The target is the UPF0122 protein LAF_1235 from Limosilactobacillus fermentum: MELEKNERINALFAFYQPLLTAKQNDYLQLYYADDYSLGEIATEFSVSRQAVYDNIKRTEKILEGYEQKLHLYAEFEARNQQADRIRDYVLSHYPTDQTLRDLIDGMENLEAK

The starting binder is a nanobody: EVQLVESGGGVVQPGRSLRLSCAASGFLLSGYEIHWVRQAPGKGLEWIGNIKTDGSTEYNPSLKSLVTISRDDSTNTLYLQMNSLRAEDTAIYYCARARPGFPRGPFLRALFKYWGKGTLVTVSS

Predicted structure:
Amino acid sequence: MELEKNERINALFAFYQPLLTAKQNDYLQLYYADDYSLGEIATEFSVSRQAVYDNIKRTEKILEGYEQKLHLYAEFEARNQQADRIRDYVLSHYPTDQTLRDLIDGMENLEAK
Amino acid sequence: EVQLVESGGGVVQPGRSLRLSCAASGFLLSGYEIHWVRQAPGKGLEWIGNIKTDGSTEYNPSLKSLVTISRDDSTNTLYLQMNSLRAEDTAIYYCARARPGFPRGPFLRALFKYWGKGTLVTVSS
Repeated sequence: MELEKNERINALFAFYQPLLTAKQNDYLQLYYADDYSLGEIATEFSVSRQAVYDNIKRTEKILEGYEQKLHLYAEFEARNQQADRIRDYVLSHYPTDQTLRDLIDGMENLEAK
Repeated sequence: EVQLVESGGGVVQPGRSLRLSCAASGFLLSGYEIHWVRQAPGKGLEWIGNIKTDGSTEYNPSLKSLVTISRDDSTNTLYLQMNSLRAEDTAIYYCARARPGFPRGPFLRALFKYWGKGTLVTVSS
């Protein structure tokens, strides 16, 4: 599905955005989040299409390097998968226990920033 | 297996209303934050709104007066009611399940783990 092809870089960007420069953030935001073309970004910043491409590719490698060392996305996925199993079990077996639902929601919201 | 299947799209005249459905299987809608999003031809993804586990809703401010999201837990089905449709509302409409605890922000594509195949709405005079 076309929407899924950008998922990994978008996810890494979401986790590591504070570690990127303003230019790196601007280019990735426009390209991956806002679906701008390389040409549109190049026009906006008065640079060549190749310069935009090169910056984005370097930034992707930087994001992958952060993930290889810090594992924020991989660890989130592992915890989310387990939390989904807990949530599904609670809803199936304890559908009226609001305290359990609140506890699961509270646990997962600690990671939202 | 987790599936979301949208339906109810079609050709509709401007000014009319349309209700889209999203049938879920493999999980309970009431346990997750579910969103409606759309993509017009040649455009980026636009967020329409969500329904949270407690049933509360949020909407894109530009669409707030035109749309309503609701959920029927007995049939595990999500609905999007759209009113006063305009040509600019022509798009493929998707329902998508959020990743609980994922960082909030403008990263709409990364927010969702599961997507439906979409249903096309064409508003044509």

The site is mostly helical. The target offers a hydrophobic patch around A14, F15 and F76, and a polar stretch that includes E77, N80, D84, R87 and D88. Residues are numbered sequentially along each chain, without an antibody scheme.

All structures and shifts in binding here are computed, and none has been checked by experiment. Each design modifies the baseline, the best design so far.

## Design 1: Y32N and R109H

Problem: In CDR1, the binder's Y32 rests against target D84 and R87 and hydrogen-bonds to D88. In CDR3, R109 forms a salt bridge with target D35. What do Y32N and R109H do together?

Solution: The pair is predicted to be severely damaging and is dropped. No reliable binding pose emerges. The shorter side chains may miss their partners, but the blame cannot be divided.

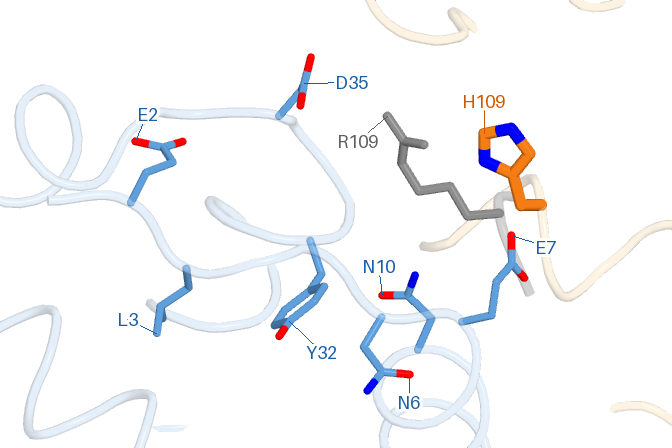
R109H, with the old side chain gray, the new one orange and target residues, including E7, N10 and D35, blue. Here and below, any dashes link polar atoms that lie close in one sampled model; a bond that most other predictions lack is treated as absent in the text.

## Design 2: P100V and G101R

Problem: In CDR3, P100 lies against target E108 and its backbone hydrogen-bonds to N80. Binder G101 grazes target F76, E108, E111 and A112. How do P100V and G101R fare?

Solution: This design is predicted to bind worse, so the baseline stands. Its placement is uncertain. Replacing both rigid proline and flexible glycine may alter the loop's shape.

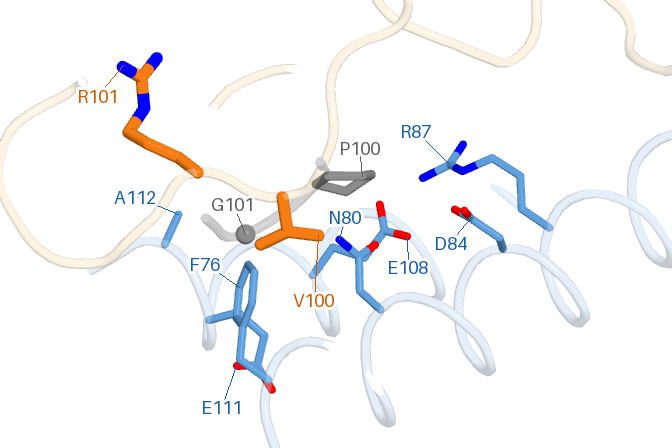
P100V and G101R, shown with target F76, N80 and E108.

## Design 3: G31E

Problem: The backbone of G31 in CDR1 hydrogen-bonds to target R87. What happens when G31E adds an acidic side chain?

Solution: The change is predicted to be neutral and is not kept. E31 forms salt bridges with target R87 and R101 and touches L91. Nearby negative charge from target D105, along with contacts lost by binder L28 and Y32, probably cancels the gain.

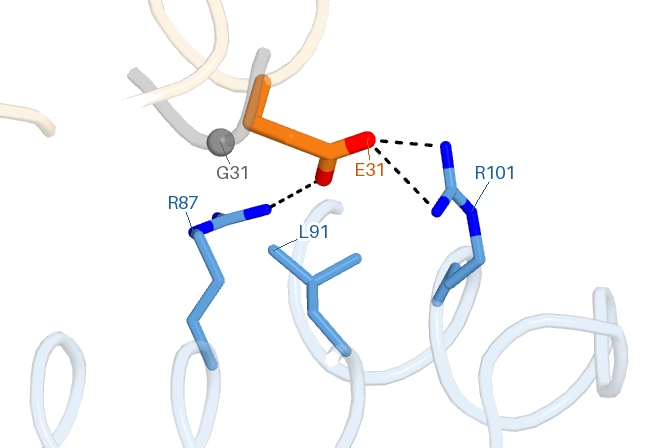
G31E with target R87, L91 and R101.

## Design 4: F102P

Problem: F102 in CDR3 sits on target A11, A14, F15 and F76. What follows from F102P?

Solution: It is predicted to be strongly deleterious and is discarded. The complex cannot be modelled with confidence. Proline removes the aromatic ring and restricts the backbone, likely leaving the hydrophobic patch uncovered.

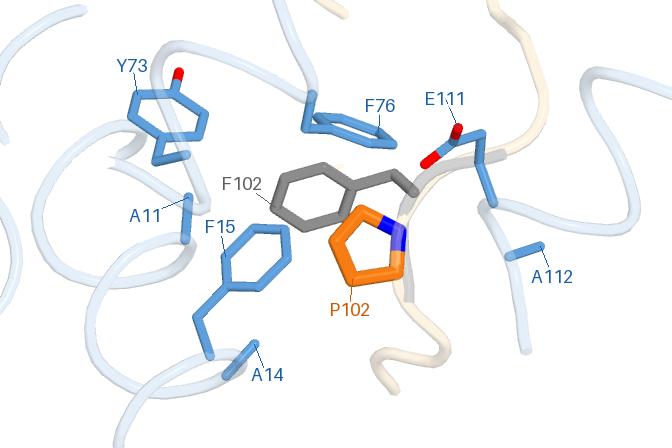
F102P with target A11, A14, F15 and F76.

## Design 5: R99Y

Problem: R99 in CDR3 makes salt bridges with target E7 and E77, hydrogen-bonds to Y73 and leans on F76. How does R99Y, trading charge for a ring, compare?

Solution: It is predicted to be beneficial and joins the baseline. Y99 lies against target F76, E77 and N80 and hydrogen-bonds to E77. Binder K113 moves from target E77 to N80 and D84. Tyrosine seems to suit this border between hydrophobic and polar surface, and the lysine's new partners may help too.

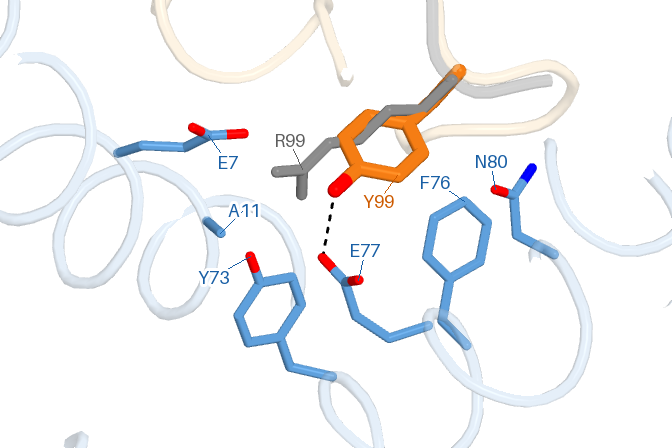
R99Y with target E7, F76, E77 and N80.

## Design 6: T53S and L111Q

Problem: T53 in CDR2 only brushes target R101, and L111 in CDR3 has no lasting target contact. What comes of T53S with L111Q?

Solution: The design is predicted to bind far better, and both changes are carried forward. S53 skims target R101 and D105, Q111 makes no steady contact, and binder F107 now meets target Y32. These contacts do not explain so large a gain, and this design alone cannot separate the changes.

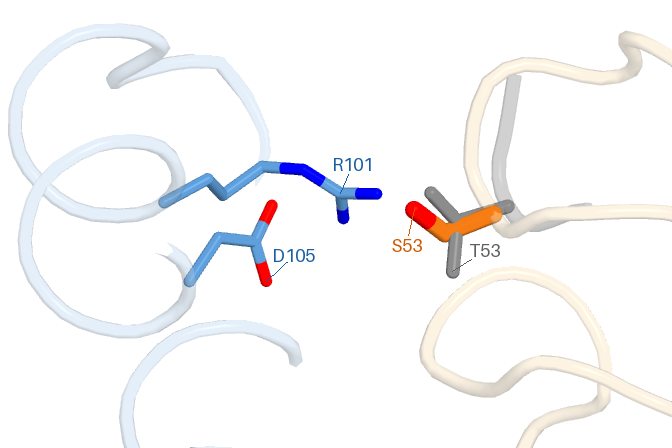
T53S with target R101 and D105.

## Design 7: R109K

Problem: In this baseline, binder R109 lies against target E7 and forms a salt bridge with it. Does R109K matter?

Solution: It is predicted to be tolerated, with no clear gain, so arginine stays. K109 touches target L3 instead, and binder F107 leaves target F13. The bridge to E7 appears dispensable.

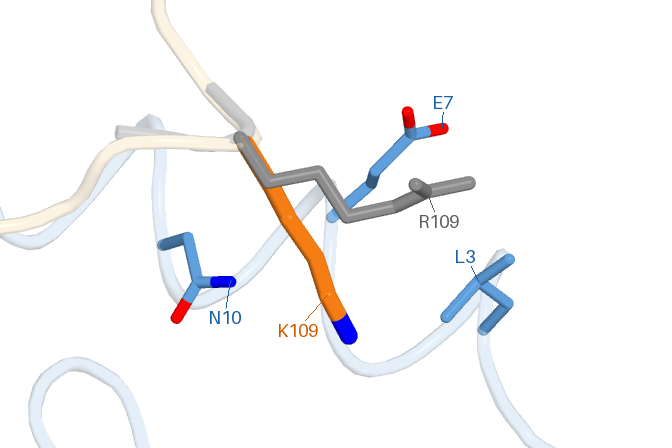
R109K with target L3, E7 and N10.

## Design 8: P100Y

Problem: Binder P100 rests on target E108. What does the larger side chain of P100Y bring?

Solution: The change is predicted to be deleterious and is left behind. Y100 touches target R87 and E108 and hydrogen-bonds to R87 and, through its backbone, N80. However, binder F102, P106 and K113 lose contacts, and binder R104 nears the like-charged target K113. Proline may serve mainly to shape CDR3.

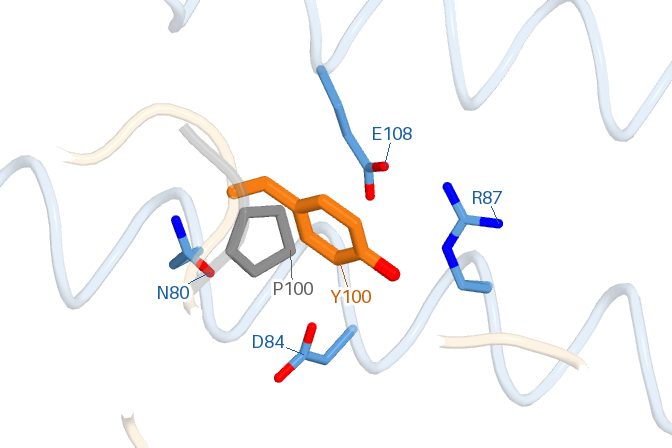
P100Y with target N80, R87 and E108.

## Design 9: G101V and F102S

Problem: Binder G101 sits lightly beside target F76, E108, E111 and A112, while binder F102 covers the hydrophobic patch. What do G101V and F102S do?

Solution: The design is predicted to bind far worse and is rejected. It yields no dependable pose. Loss of the ring is a plausible cause, as with F102P, though valine may contribute.

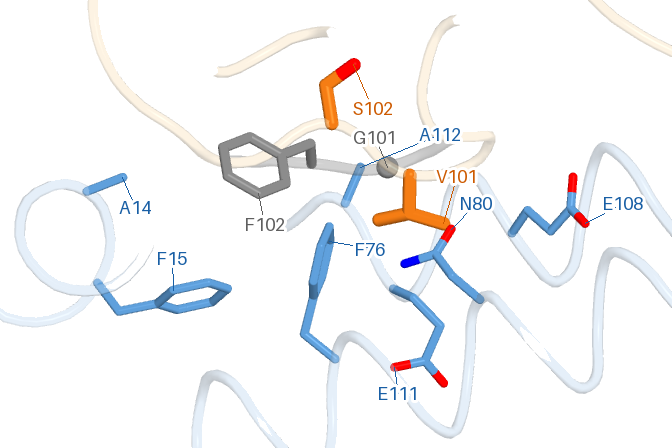
G101V and F102S with target A14, F15, F76 and E108.

## Design 10: G101F

Problem: Binder G101 has only those glancing contacts. What if G101F is made alone?

Solution: It is predicted to be damaging, so glycine remains. F101 reaches target D105, E108 and N109, but binder G31, P106 and F107 lose contacts even as others form. Glycine probably permits a backbone shape or close approach that larger residues hinder.

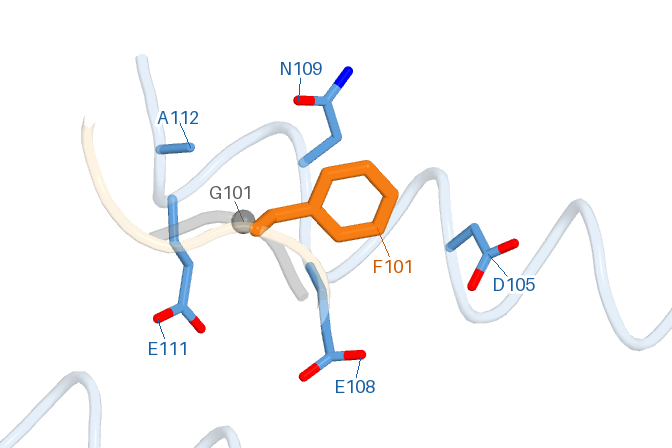
G101F with target D105, E108 and N109.

## Design 11: K113T

Problem: The binder's K113, late in CDR3, hydrogen-bonds to target N80 and forms a salt bridge with D84. What is the effect of K113T?

Solution: It is predicted to be highly deleterious and is not adopted. T113 has no stable partner on the target, and binder Y99 loses its hydrogen bond to target E77. Threonine evidently lacks the reach and charge, and new backbone bonds elsewhere do not appear to compensate.

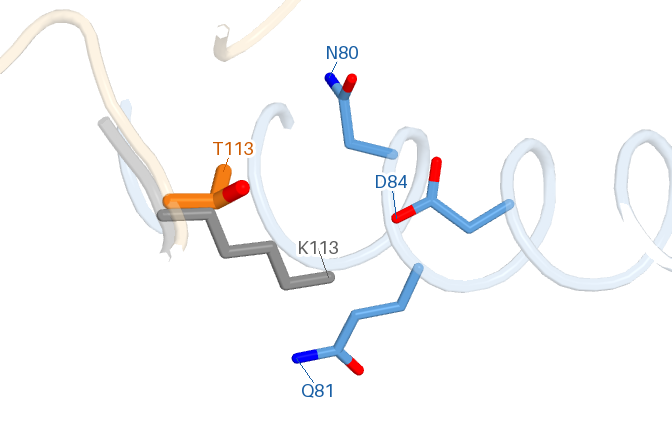
K113T with target N80, Q81 and D84.

## Design 12: I34M

Problem: I34 in CDR1 makes no persistent contact with the target. How does I34M fare?

Solution: The change is predicted to be neutral, and the baseline holds. M34 also stays off the target, although binder Y32 and G44 gain hydrogen bonds. Either hydrophobic residue probably fits within the nanobody.

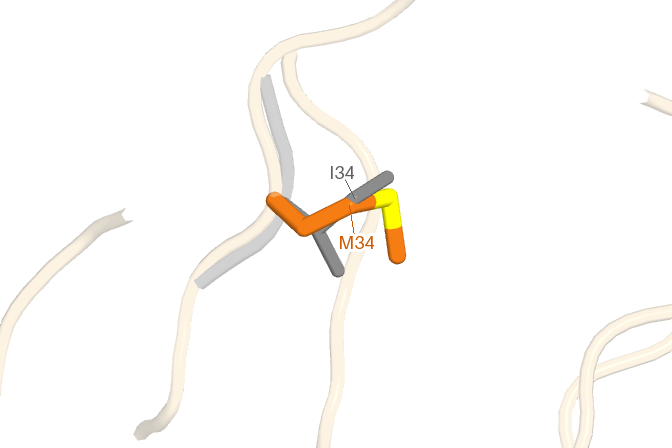
I34M, with no target residue close enough to be drawn.

## Design 13: Y32R and F107Q

Problem: Binder Y32 touches target R87 and hydrogen-bonds to D88. F107 in CDR3 contacts the target's N10, F13, Y32 and A33. What results from Y32R with F107Q?

Solution: Together they are predicted to be very damaging, and neither is kept. R32 forms salt bridges with target D84 and D88 but crowds the positive R87. Q107 hydrogen-bonds to target N10, while binder Y99 loses its bond to target E77. Charge repulsion, poorer hydrophobic cover or both could be responsible.

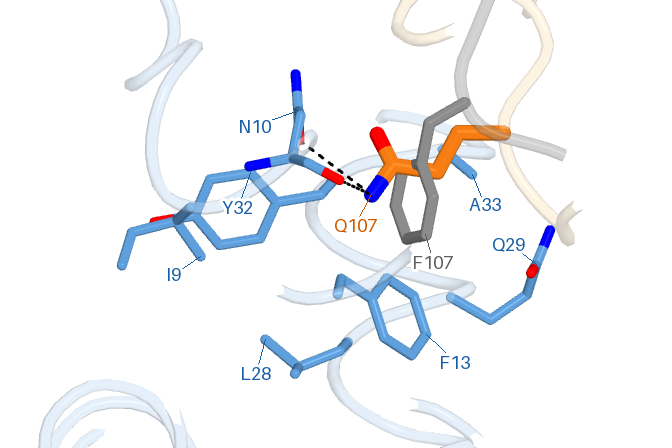
F107Q with the target's N10, F13, Y32 and A33.

## Design 14: S53T

Problem: Binder S53 just reaches target R101 and D105. What happens when S53T restores the original residue?

Solution: The reversal is predicted to be neutral, and serine stays. T53 has no steady target contact, and contacts shift in CDR1 and at binder F107. This points to L111Q as the source of the gain in design 6, perhaps through an effect on CDR3's conformation.

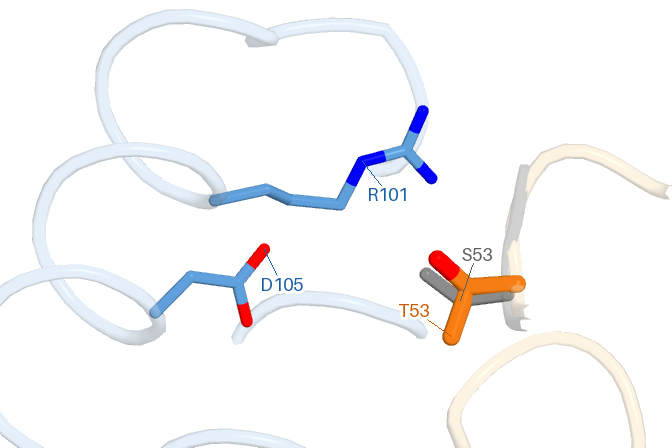
S53T with target R101 and D105.

## Design 15: F107W

Problem: Binder F107 lies on the target's N10, F13, Y32 and A33. What does the bigger ring of F107W do?

Solution: It is predicted to be advantageous and enters the baseline. W107 itself only grazes target A33. Binder L108 now covers target N10 and F13, and binder R104 meets target K113, while binder F102 and R109 give up some packing. The benefit seems to come from rearranging the loop.

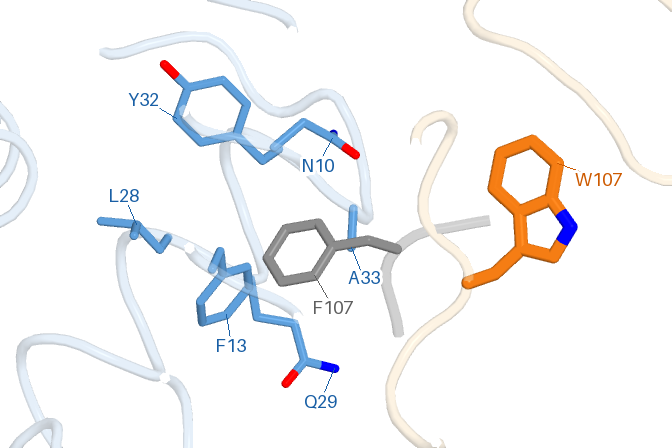
F107W with the target's N10, F13, Y32 and A33.

## What the target favors

The best design carries T53S, R99Y, F107W and L111Q. It is predicted to bind far better than the start, with a confidently modelled interface.

Its sequence is: EVQLVESGGGVVQPGRSLRLSCAASGFLLSGYEIHWVRQAPGKGLEWIGNIKSDGSTEYNPSLKSLVTISRDDSTNTLYLQMNSLRAEDTAIYYCARAYPGFPRGPWLRAQFKYWGKGTLVTVSS

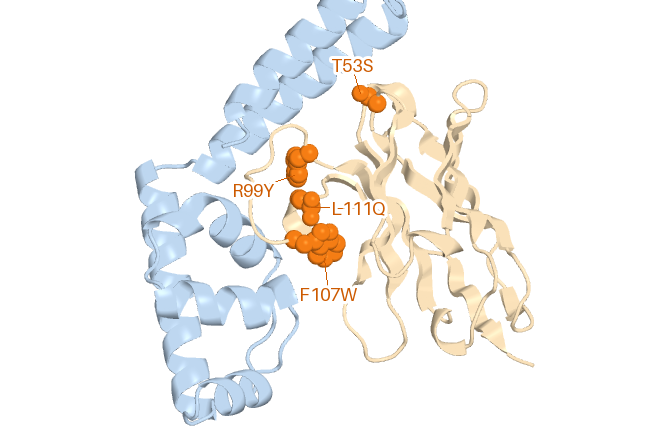
The whole final complex, with the target pale blue, the binder pale orange and side chains that differ from the start as orange spheres.

The predictions favor an interface carried mainly by CDR3. Binder F102 supplies an aromatic ring for target A14, F15 and F76, with P103 alongside. Tyrosine at binder position 99 combines packing with a hydrogen bond to target E77, and a long, positive side chain at 113 reaches target N80 and D84. Binder L108 gives hydrophobic cover around target F13, while in CDR1 the binder's Y32 engages target D84, R87 and D88.

They also favor binder residues that seem to act through loop shape: proline at 100, glycine at 101, tryptophan at 107 and probably glutamine at 111. They argue against removing the ring at 102, adding bulk at 100 or 101, placing a short neutral residue at 113, or counting on new salt bridges beside a like charge.